# A nanobody against an ArsR family regulator

The surface this nanobody covers is a helical face of an ArsR family transcriptional regulator from Pseudonocardiaceae. It carries arginine, lysine and histidine side chains, and a pair of strands lies alongside it. All structures and binding outcomes here come from computation, not from experiment.

Target sequence: MDSGGHKRCVPLGQGMDPAEARRIAEIFKALSSPVRLELLRLLQLAPSGESCVCDLVDSVGLSQGTVSHHLRVLAEAGLVRGERRGTWGWYVAIPERLEEVGRLLGQPIGSM

Starting nanobody: QVQLQESGGGLVQAGGSLRLSCAASGSTVRFDTMDWDRQAPGKQRELVATIDLDLGPDYADSVKGRFTISRDNAKNTVYLQMNSLKPEDTAVYYCNAQFFDDDDKEYDYWGQGTQVTVSS

The predicted pose of the binder on its target:
Amino acid sequence: MDSGGHKRCVPLGQGMDPAEARRIAEIFKALSSPVRLELLRLLQLAPSGESCVCDLVDSVGLSQGTVSHHLRVLAEAGLVRGERRGTWGWYVAIPERLEEVGRLLGQPIGSM
Amino acid sequence: QVQLQESGGGLVQAGGSLRLSCAASGSTVRFDTMDWDRQAPGKQRELVATIDLDLGPDYADSVKGRFTISRDNAKNTVYLQMNSLKPEDTAVYYCNAQFFDDDDKEYDYWGQGTQVTVSS
């Protein structure tokens, strides 16, 4: 009796490298906060491409400590970069990371 | 259960030095921010020094150049080196630490304080 079922097992190509998958997952975790999305957008829209913590605090209406926490989470995921200039921390968005995520989600997995 | 314990306070003559320590126990979390505040008799509590996990330290104007904050993340301990002490530095010094969990929930912890008395 021939079952006629699907007997072919086609080997799949390589999946994503586990270390890369963890890194990408960390980016999505960092983006899963309304506050962090707002901070990132504010940085992307800043006229000079960067903003100080004080201006970000004023814009989101949270404490400086809370804003600094969220910026640290974004920085650890590679989405922003910070530096101290005098008494203030200054931050800039790193658009290459967001572009990388957009390519991953908008393209076949093997093309990355 | 996180507890902060200050130590290193005492009586010192003007111009002298003290080093305060604040050790966290009851958790292995790494605090985002650790501060030293002080409260003199009859005055409001004020921030003296702060140290962030990623950014460098910052100080109240009244102590810049005389006080140095540092932290040892492996020991969950923050220090305040106080040099060139003045009678105006007499106060109870409090340790404060802030932690944010993976859900961005804020936890704020205070020590019970250590007395610093600077005689003229």

Numbering runs sequentially along each chain, without an antibody numbering scheme. Mutations are always in the binder. Each design is made from, and compared with, the working design, meaning the best one up to that point.

## The charged helical face

At the start, the binder's Asp32 in CDR1 forms a salt bridge with the target's Arg72, and its Leu53 and Asp54 in CDR2 rest against the same arginine. In CDR3, Phe100 lies on the target's Thr66 and His69, while Asp102 and Asp104 pair with the target's Lys29 and Arg36, respectively.

Are Leu53Glu, Asp54Trp, Gly56His and Asp104Leu together harmful or helpful? Harmful, the prediction suggests. No reliable complex emerges, so only the old contacts can guide us. The mutations replace both CDR2 side chains beside the target's Arg72, add bulk near its Arg84 and remove the charge facing its Arg36. Any of these could contribute, and the starting nanobody remains the working design.

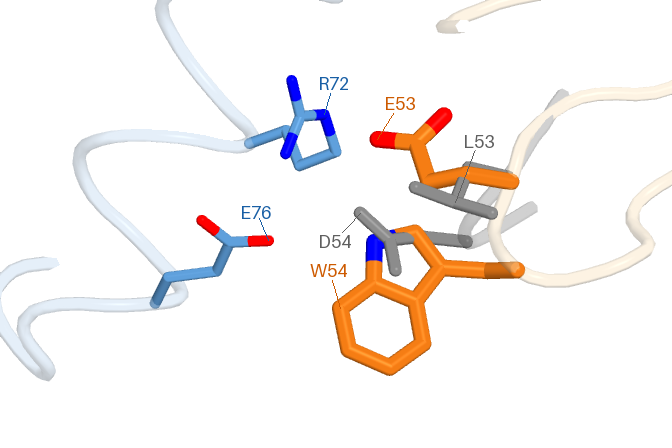
Asp54Trp and Leu53Glu laid onto the earlier pose near the target's Arg72 and Glu76, with old side chains gray, new ones orange and target residues blue. In every panel, a dashed line is a polar contact in that particular model; only those that persist from model to model count as bonds in the text.

Could Asp104Asn weaken the interaction with the target? Yes, it is predicted to, and it is dropped. The binder's Asp104 forms a salt bridge with the target's Arg36, hydrogen-bonds to its His69 and rests against its His70. Asparagine has nearly the same shape but no charge, and the variant cannot be placed with confidence. This suggests that the negative charge itself matters here.

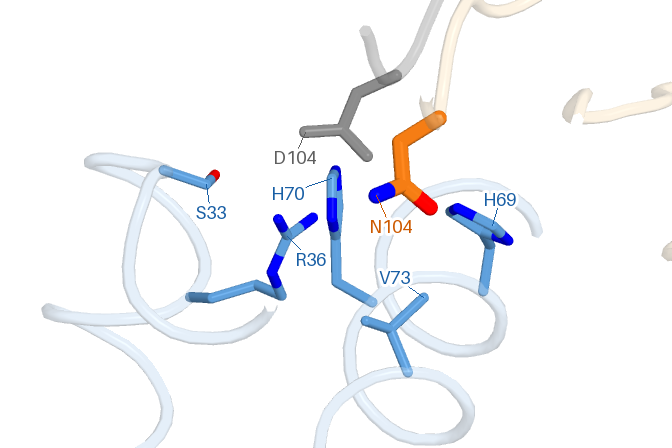
Asp104Asn with the target's Arg36, His69 and His70.

Can you tell whether Asp32Glu improves or worsens binding? It improves predicted binding, and this becomes the working design. Glutamate keeps the salt bridge to the target's Arg72, trades a hydrogen bond to its His69 for one to its Ser68, and lies against both of those residues. The extra methylene probably lets the side chain follow the helix while still reaching the arginine. Elsewhere, the binder's Asp52 gains a hydrogen bond to the target's Gln64, although the binder's Arg30 comes close to the like charge of target Arg72.

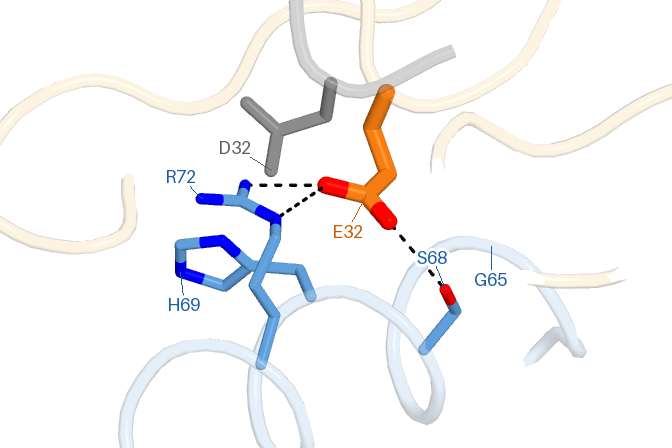
Asp32Glu with the target's Ser68, His69 and Arg72.

## CDR2 and its neighbours

Assume Leu55Phe and Asp108Gln are introduced. Is binding predicted to drop? No, it is predicted to stay about level, so the working design is unchanged. Leucine touches the target's Val53, and phenylalanine extends that contact to its Gly89 and Tyr91. However, the binder's Glu32 loses its hydrogen bond to the target's Ser68, which may offset the gain. Binder position 108 makes no lasting contact with either side chain.

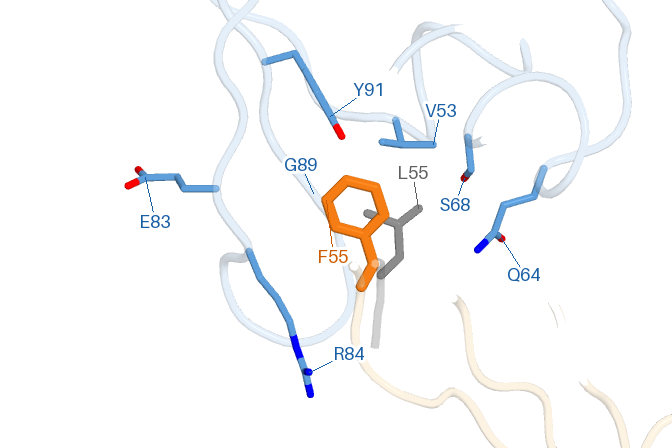
Leu55Phe with the target's Val53, Gly89 and Tyr91.

Is the combination of Glu32Ala, Leu53Tyr, Leu55Gly and Asp102Tyr harmful or helpful? Very harmful, by prediction, and it is set aside with no dependable model of the complex. Alanine cannot bridge to the target's Arg72, and glycine has no side chain to offer its Val53. Bulky tyrosines also arrive near the target's Arg72 and Lys29. The lost salt bridge is a plausible cause, but it is not tested alone.

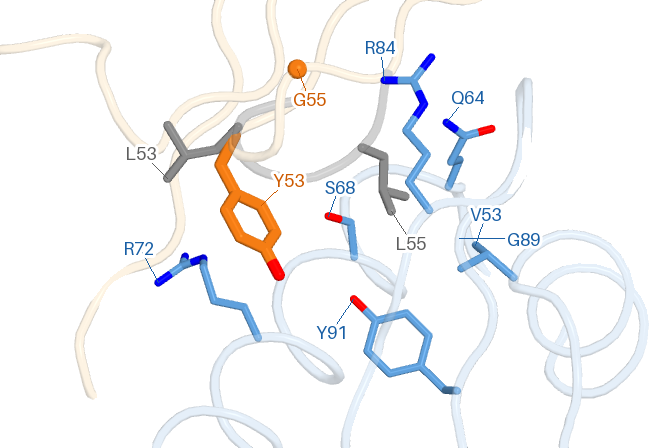
Leu55Gly and Leu53Tyr laid onto the earlier pose near the target's Val53 and Arg72.

Could Asp52Thr with Asp54Met weaken the interaction? Unlikely; the pair is predicted to strengthen it and joins the working design. By this stage the binder's Asp52 hydrogen-bonds to the target's Gln64, and its Asp54 bridges to the target's Arg72. Threonine instead leans on the target's Gln64 and Ser68. Methionine settles among the target's Ser68, Leu71, Arg72 and Tyr91, with backbone hydrogen bonds to the serine and tyrosine.

A flexible, nonpolar side chain can cover such a surface without the cost of burying a charge, and the binder's Glu32 still provides a partner for the arginine. That may explain the gain, though neither mutation can be credited separately.

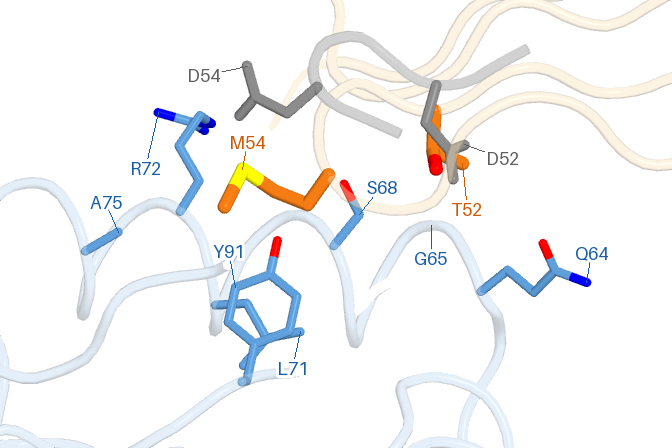
Asp54Met and Asp52Thr with the target's Gln64, Ser68, Leu71, Arg72 and Tyr91.

Do Thr33Asp, Met54Gln, Phe100Trp and Asp104Ser improve or worsen binding? They greatly worsen it in the prediction and are discarded. No trustworthy pose is found. Glutamine puts a polar amide where methionine meets the target's Leu71 and Tyr91, and serine gives up the salt bridge to its Arg36. The other mutations add a charge near the target's Gly65 and enlarge the ring on its helix, so the causes cannot be separated.

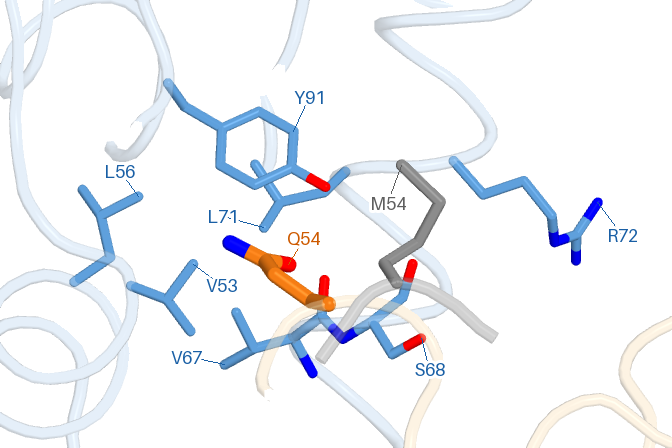
Met54Gln laid onto the earlier pose near the target's Ser68, Leu71, Arg72 and Tyr91.

Suppose Arg30Gln is introduced. Is binding predicted to drop? No, it should stay much the same, and the working design keeps arginine. That side chain lies against the target's Arg72, a like charge, while forming a salt bridge with the target's Glu76. Glutamine only grazes the target arginine. Removing both a repulsion and an attraction plausibly leaves little net change.

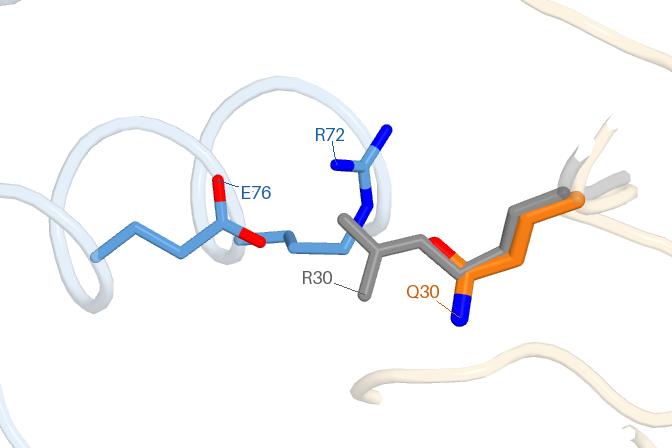
Arg30Gln with the target's Arg72 and Glu76.

Are Leu55Tyr, Asp58Phe, Phe100Trp and Asp102Asn harmful or helpful? Harmful, apparently, in the computed comparison, so none is kept. Tyrosine retains leucine's contacts, reaches the target's Trp88 and hydrogen-bonds to its Gln64 and Ser68. The new Phe58 trades a hydrogen bond to the target's Gln64 for contact with its Thr87 and Trp88, while binder positions 100 and 102 keep the same partners. The binder's Met54 loses its backbone hydrogen bond to the target's Tyr91, but with so much gained, the contacts do not clearly explain the decline.

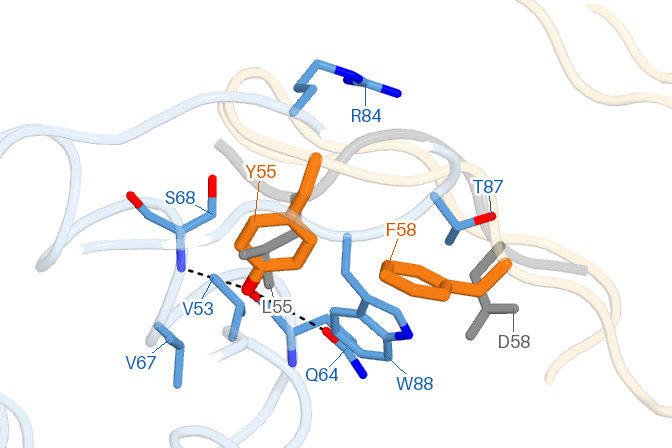
Leu55Tyr and Asp58Phe with the target's Val53, Gln64, Ser68, Thr87 and Trp88.

Could Val29Ser, Arg30Gln, Leu53Pro and Leu55Phe weaken the interaction? Unlikely; they are expected to strengthen it, and all enter the working design. The binder's Phe55 keeps leucine's contacts with the target's Val53, Gln64 and Ser68, adds its Val57 and Trp88, and makes a backbone hydrogen bond to its Arg84. The binder's Met54 now lies along the target's strands, from Gly82 to Arg84 and at Gly89 and Tyr91. Binder Gln30 rests on target Arg72 without charge repulsion, while Pro53 makes only a glancing contact and Ser29 no lasting one.

Arg30Gln and Leu55Phe each appeared earlier in a design with no predicted gain, so context seems to matter. Proline restricts the backbone and may help set the shape of CDR2, but no design isolates it.

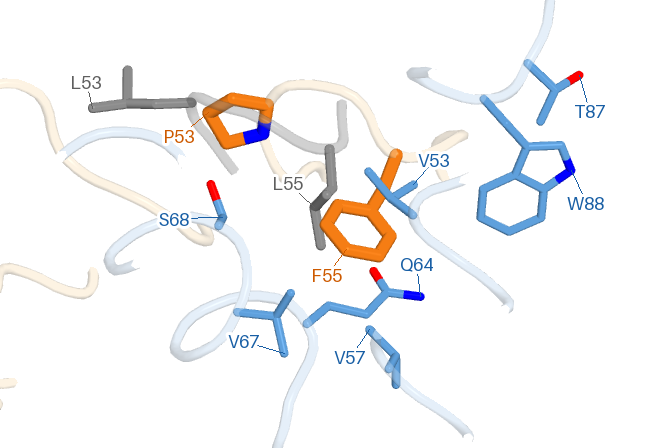
Leu55Phe and Leu53Pro with the target's Val53, Val57, Gln64, Ser68 and Trp88.

## CDR3 and the helix

Can you tell whether Lys105Arg improves or worsens binding? Neither; it looks neutral in the prediction, and lysine stays. Both side chains are positive and neither makes sustained contact with the target, so the interface probably changes little.

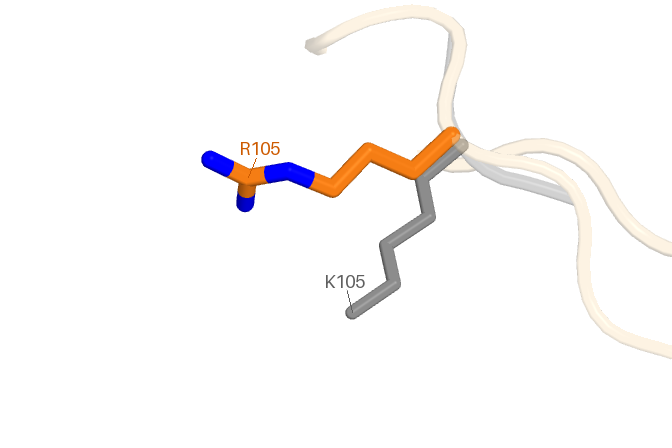
Lys105Arg, with no target residue close enough to be drawn.

Assume Phe99Leu and Asp102Gly are introduced. Is binding predicted to drop? Yes, sharply, and the pair is left behind. Binder position 99 has no stable target contact before or after, and Asp102 by now only brushes the target's Lys29. Glycine loses that touch, and the binder's Gln30 comes away from the target's Arg72. These small changes do not account for so large a fall. A smaller side chain and a flexible glycine might unsettle CDR3, but that is conjecture.

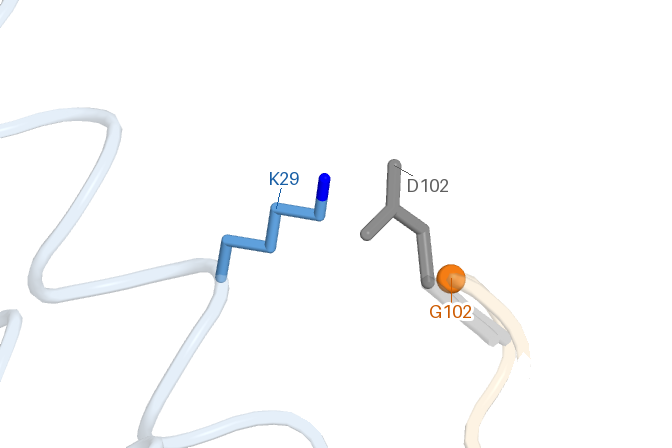
Asp102Gly with the target's Lys29.

Is the set Met54Ala, Gln98Asn, Phe100Lys and Asp104Asn harmful or helpful? It is predicted to be very harmful and is not kept. The nanobody adopts a different pose. Alanine loses methionine's hold on the target's strands and just grazes its His69, while the binder's Asn98 meets target Thr66 instead of Gly65. Lysine makes none of phenylalanine's contacts with the helix, and the binder's Asn104 lies by target Pro34 with no salt bridge. Losing anchors in both CDR2 and CDR3 probably lets the binder shift.

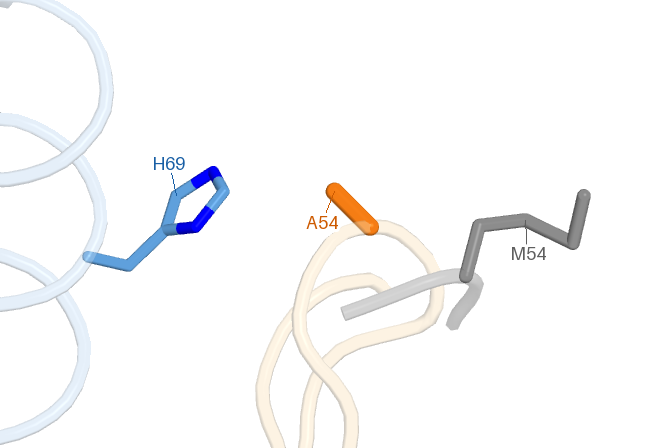
Met54Ala near the target's His69, with the old binder laid onto the new pose.

Could Thr52Asn with Phe100Ser weaken the interaction? Yes, it likely weakens it greatly; the prediction gives no credible pose, and the working design stands. The binder's Phe100 covers the target's Gly65, Thr66 and His69. Glycine leaves the helix backbone exposed, a good resting place for a flat ring that serine cannot fill. Asparagine also replaces the threonine against the target's Gln64 and may share the blame.

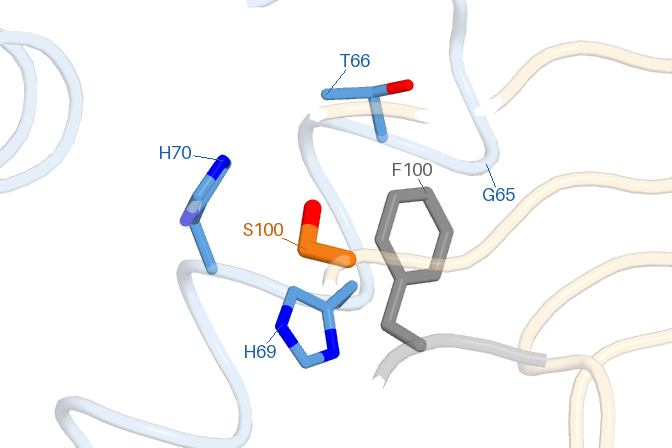
Phe100Ser with the target's Gly65, Thr66, His69 and His70.

## CDR2 between helix and strands

Do Thr52Tyr and Pro53Ser improve or worsen binding? They worsen predicted binding and are not carried forward. Tyrosine extends threonine's contact with the target's Gln64 to its Gly65 and Ser68, and the new serine hydrogen-bonds to that same Ser68. Meanwhile the binder's Met54 gains contact with target Ser68 and loses target Gly82, and the binder's Gln30 and Glu32 lose contact with target Arg72 and Gly65, respectively. CDR2 seems to be drawn toward the helix at some cost to its fit elsewhere.

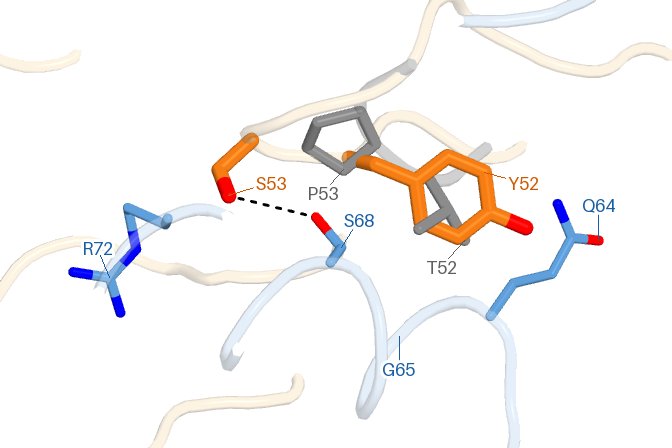
Thr52Tyr and Pro53Ser with the target's Gln64, Gly65, Ser68 and Arg72.

Suppose Thr33Asn, Phe55Arg, Gly56Ala and Asp104Tyr are introduced. Is binding predicted to drop? Yes, steeply, with no convincing complex, so they are discarded. Arginine brings a charge to the nonpolar patch at the target's Val53, Val57 and Trp88, and tyrosine removes the salt bridge to its Arg36. Alanine could strain the backbone where the binder's Gly56 hydrogen-bonds to target Thr87. The binder's Thr33 has only slight contact to lose.

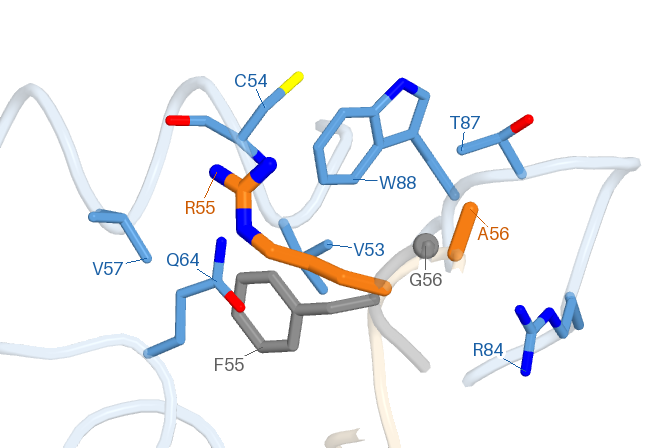
Phe55Arg and Gly56Ala laid onto the earlier pose near the target's Val53, Val57, Thr87 and Trp88.

Are Met54Trp and Phe55Asp harmful or helpful? Strongly harmful, according to the prediction, which finds no reliable pose; neither is kept. The binder's Met54 follows the target's strands and forms a backbone hydrogen bond with its Gly89, a fit that rigid tryptophan may not match. Aspartate replaces the neighbouring ring with a small charged group poorly suited to the target's valines. Either mutation could be responsible.

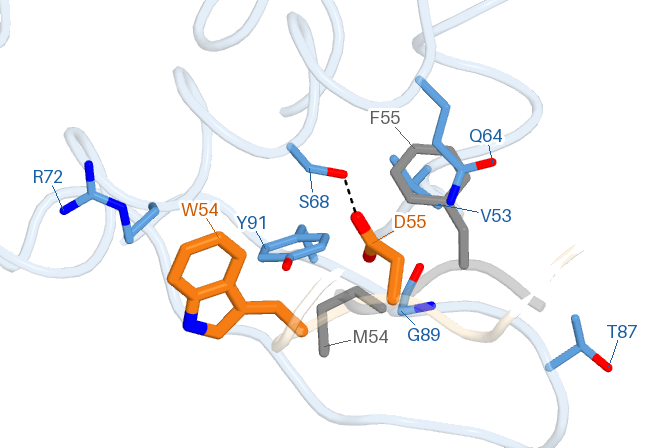
Phe55Asp and Met54Trp with the target's Val53, Gln64, Gly89 and Tyr91.

Could Thr52Glu, Met54Gln, Phe55Leu and Phe99Tyr weaken the interaction? Yes, they are predicted to weaken it greatly and are set aside. The complex again cannot be modelled with confidence. Glutamate adds charge beside the target's Gln64, glutamine brings polarity to methionine's place on the strands, and leucine offers the target's Trp88 less surface. Binder position 99 has no regular contact to lose. Leucine at binder position 55 served in earlier working designs, so it is unlikely to be the whole explanation.

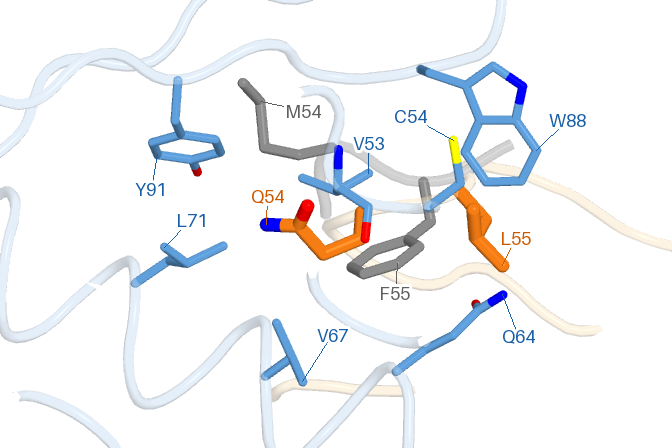
Phe55Leu and Met54Gln laid onto the earlier pose near the target's Val53, Gln64, Trp88 and Tyr91.

## What the target wants

The best design overall carries Val29Ser, Arg30Gln, Asp32Glu, Asp52Thr, Leu53Pro, Asp54Met and Leu55Phe. Its predicted binding is far better than that of the starting nanobody, although confidence in the modelled interface is only moderate.

Final nanobody: QVQLQESGGGLVQAGGSLRLSCAASGSTSQFETMDWDRQAPGKQRELVATITPMFGPDYADSVKGRFTISRDNAKNTVYLQMNSLKPEDTAVYYCNAQFFDDDDKEYDYWGQGTQVTVSS

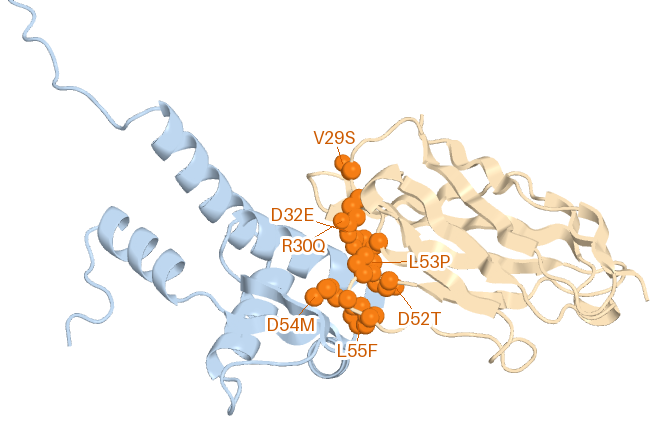
The whole final complex, with the target pale blue, the binder pale orange and side chains that differ from the start shown as orange spheres.

The predictions favor acidic side chains facing the target's arginines: glutamate at binder position 32 for Arg72, and aspartate at binder position 104 for Arg36. These have the clearest support, because each position is tested by a single mutation. Between them, the binder's Phe100 covers the target's helix at Gly65, Thr66 and His69.

In CDR2, the predictions favor a compact threonine at 52, proline at 53, a flexible methionine at 54 and phenylalanine at 55. The methionine lies along the target's strands and the ring meets its Val53, Val57 and Trp88, while the binder's Gly56 pairs with the target's backbone at Thr87. The evidence supports this combination more firmly than any one member.

The predictions argue against removing either acidic anchor, putting a charge at binder position 55, or replacing the binder's Met54 or Phe100 with small or polar residues. They also advise care with the binder's Phe99 and Asp102, which may matter despite making little contact. Extra contacts alone do not ensure better predicted binding; the favored design engages the charged helix and the neighbouring strands at the same time.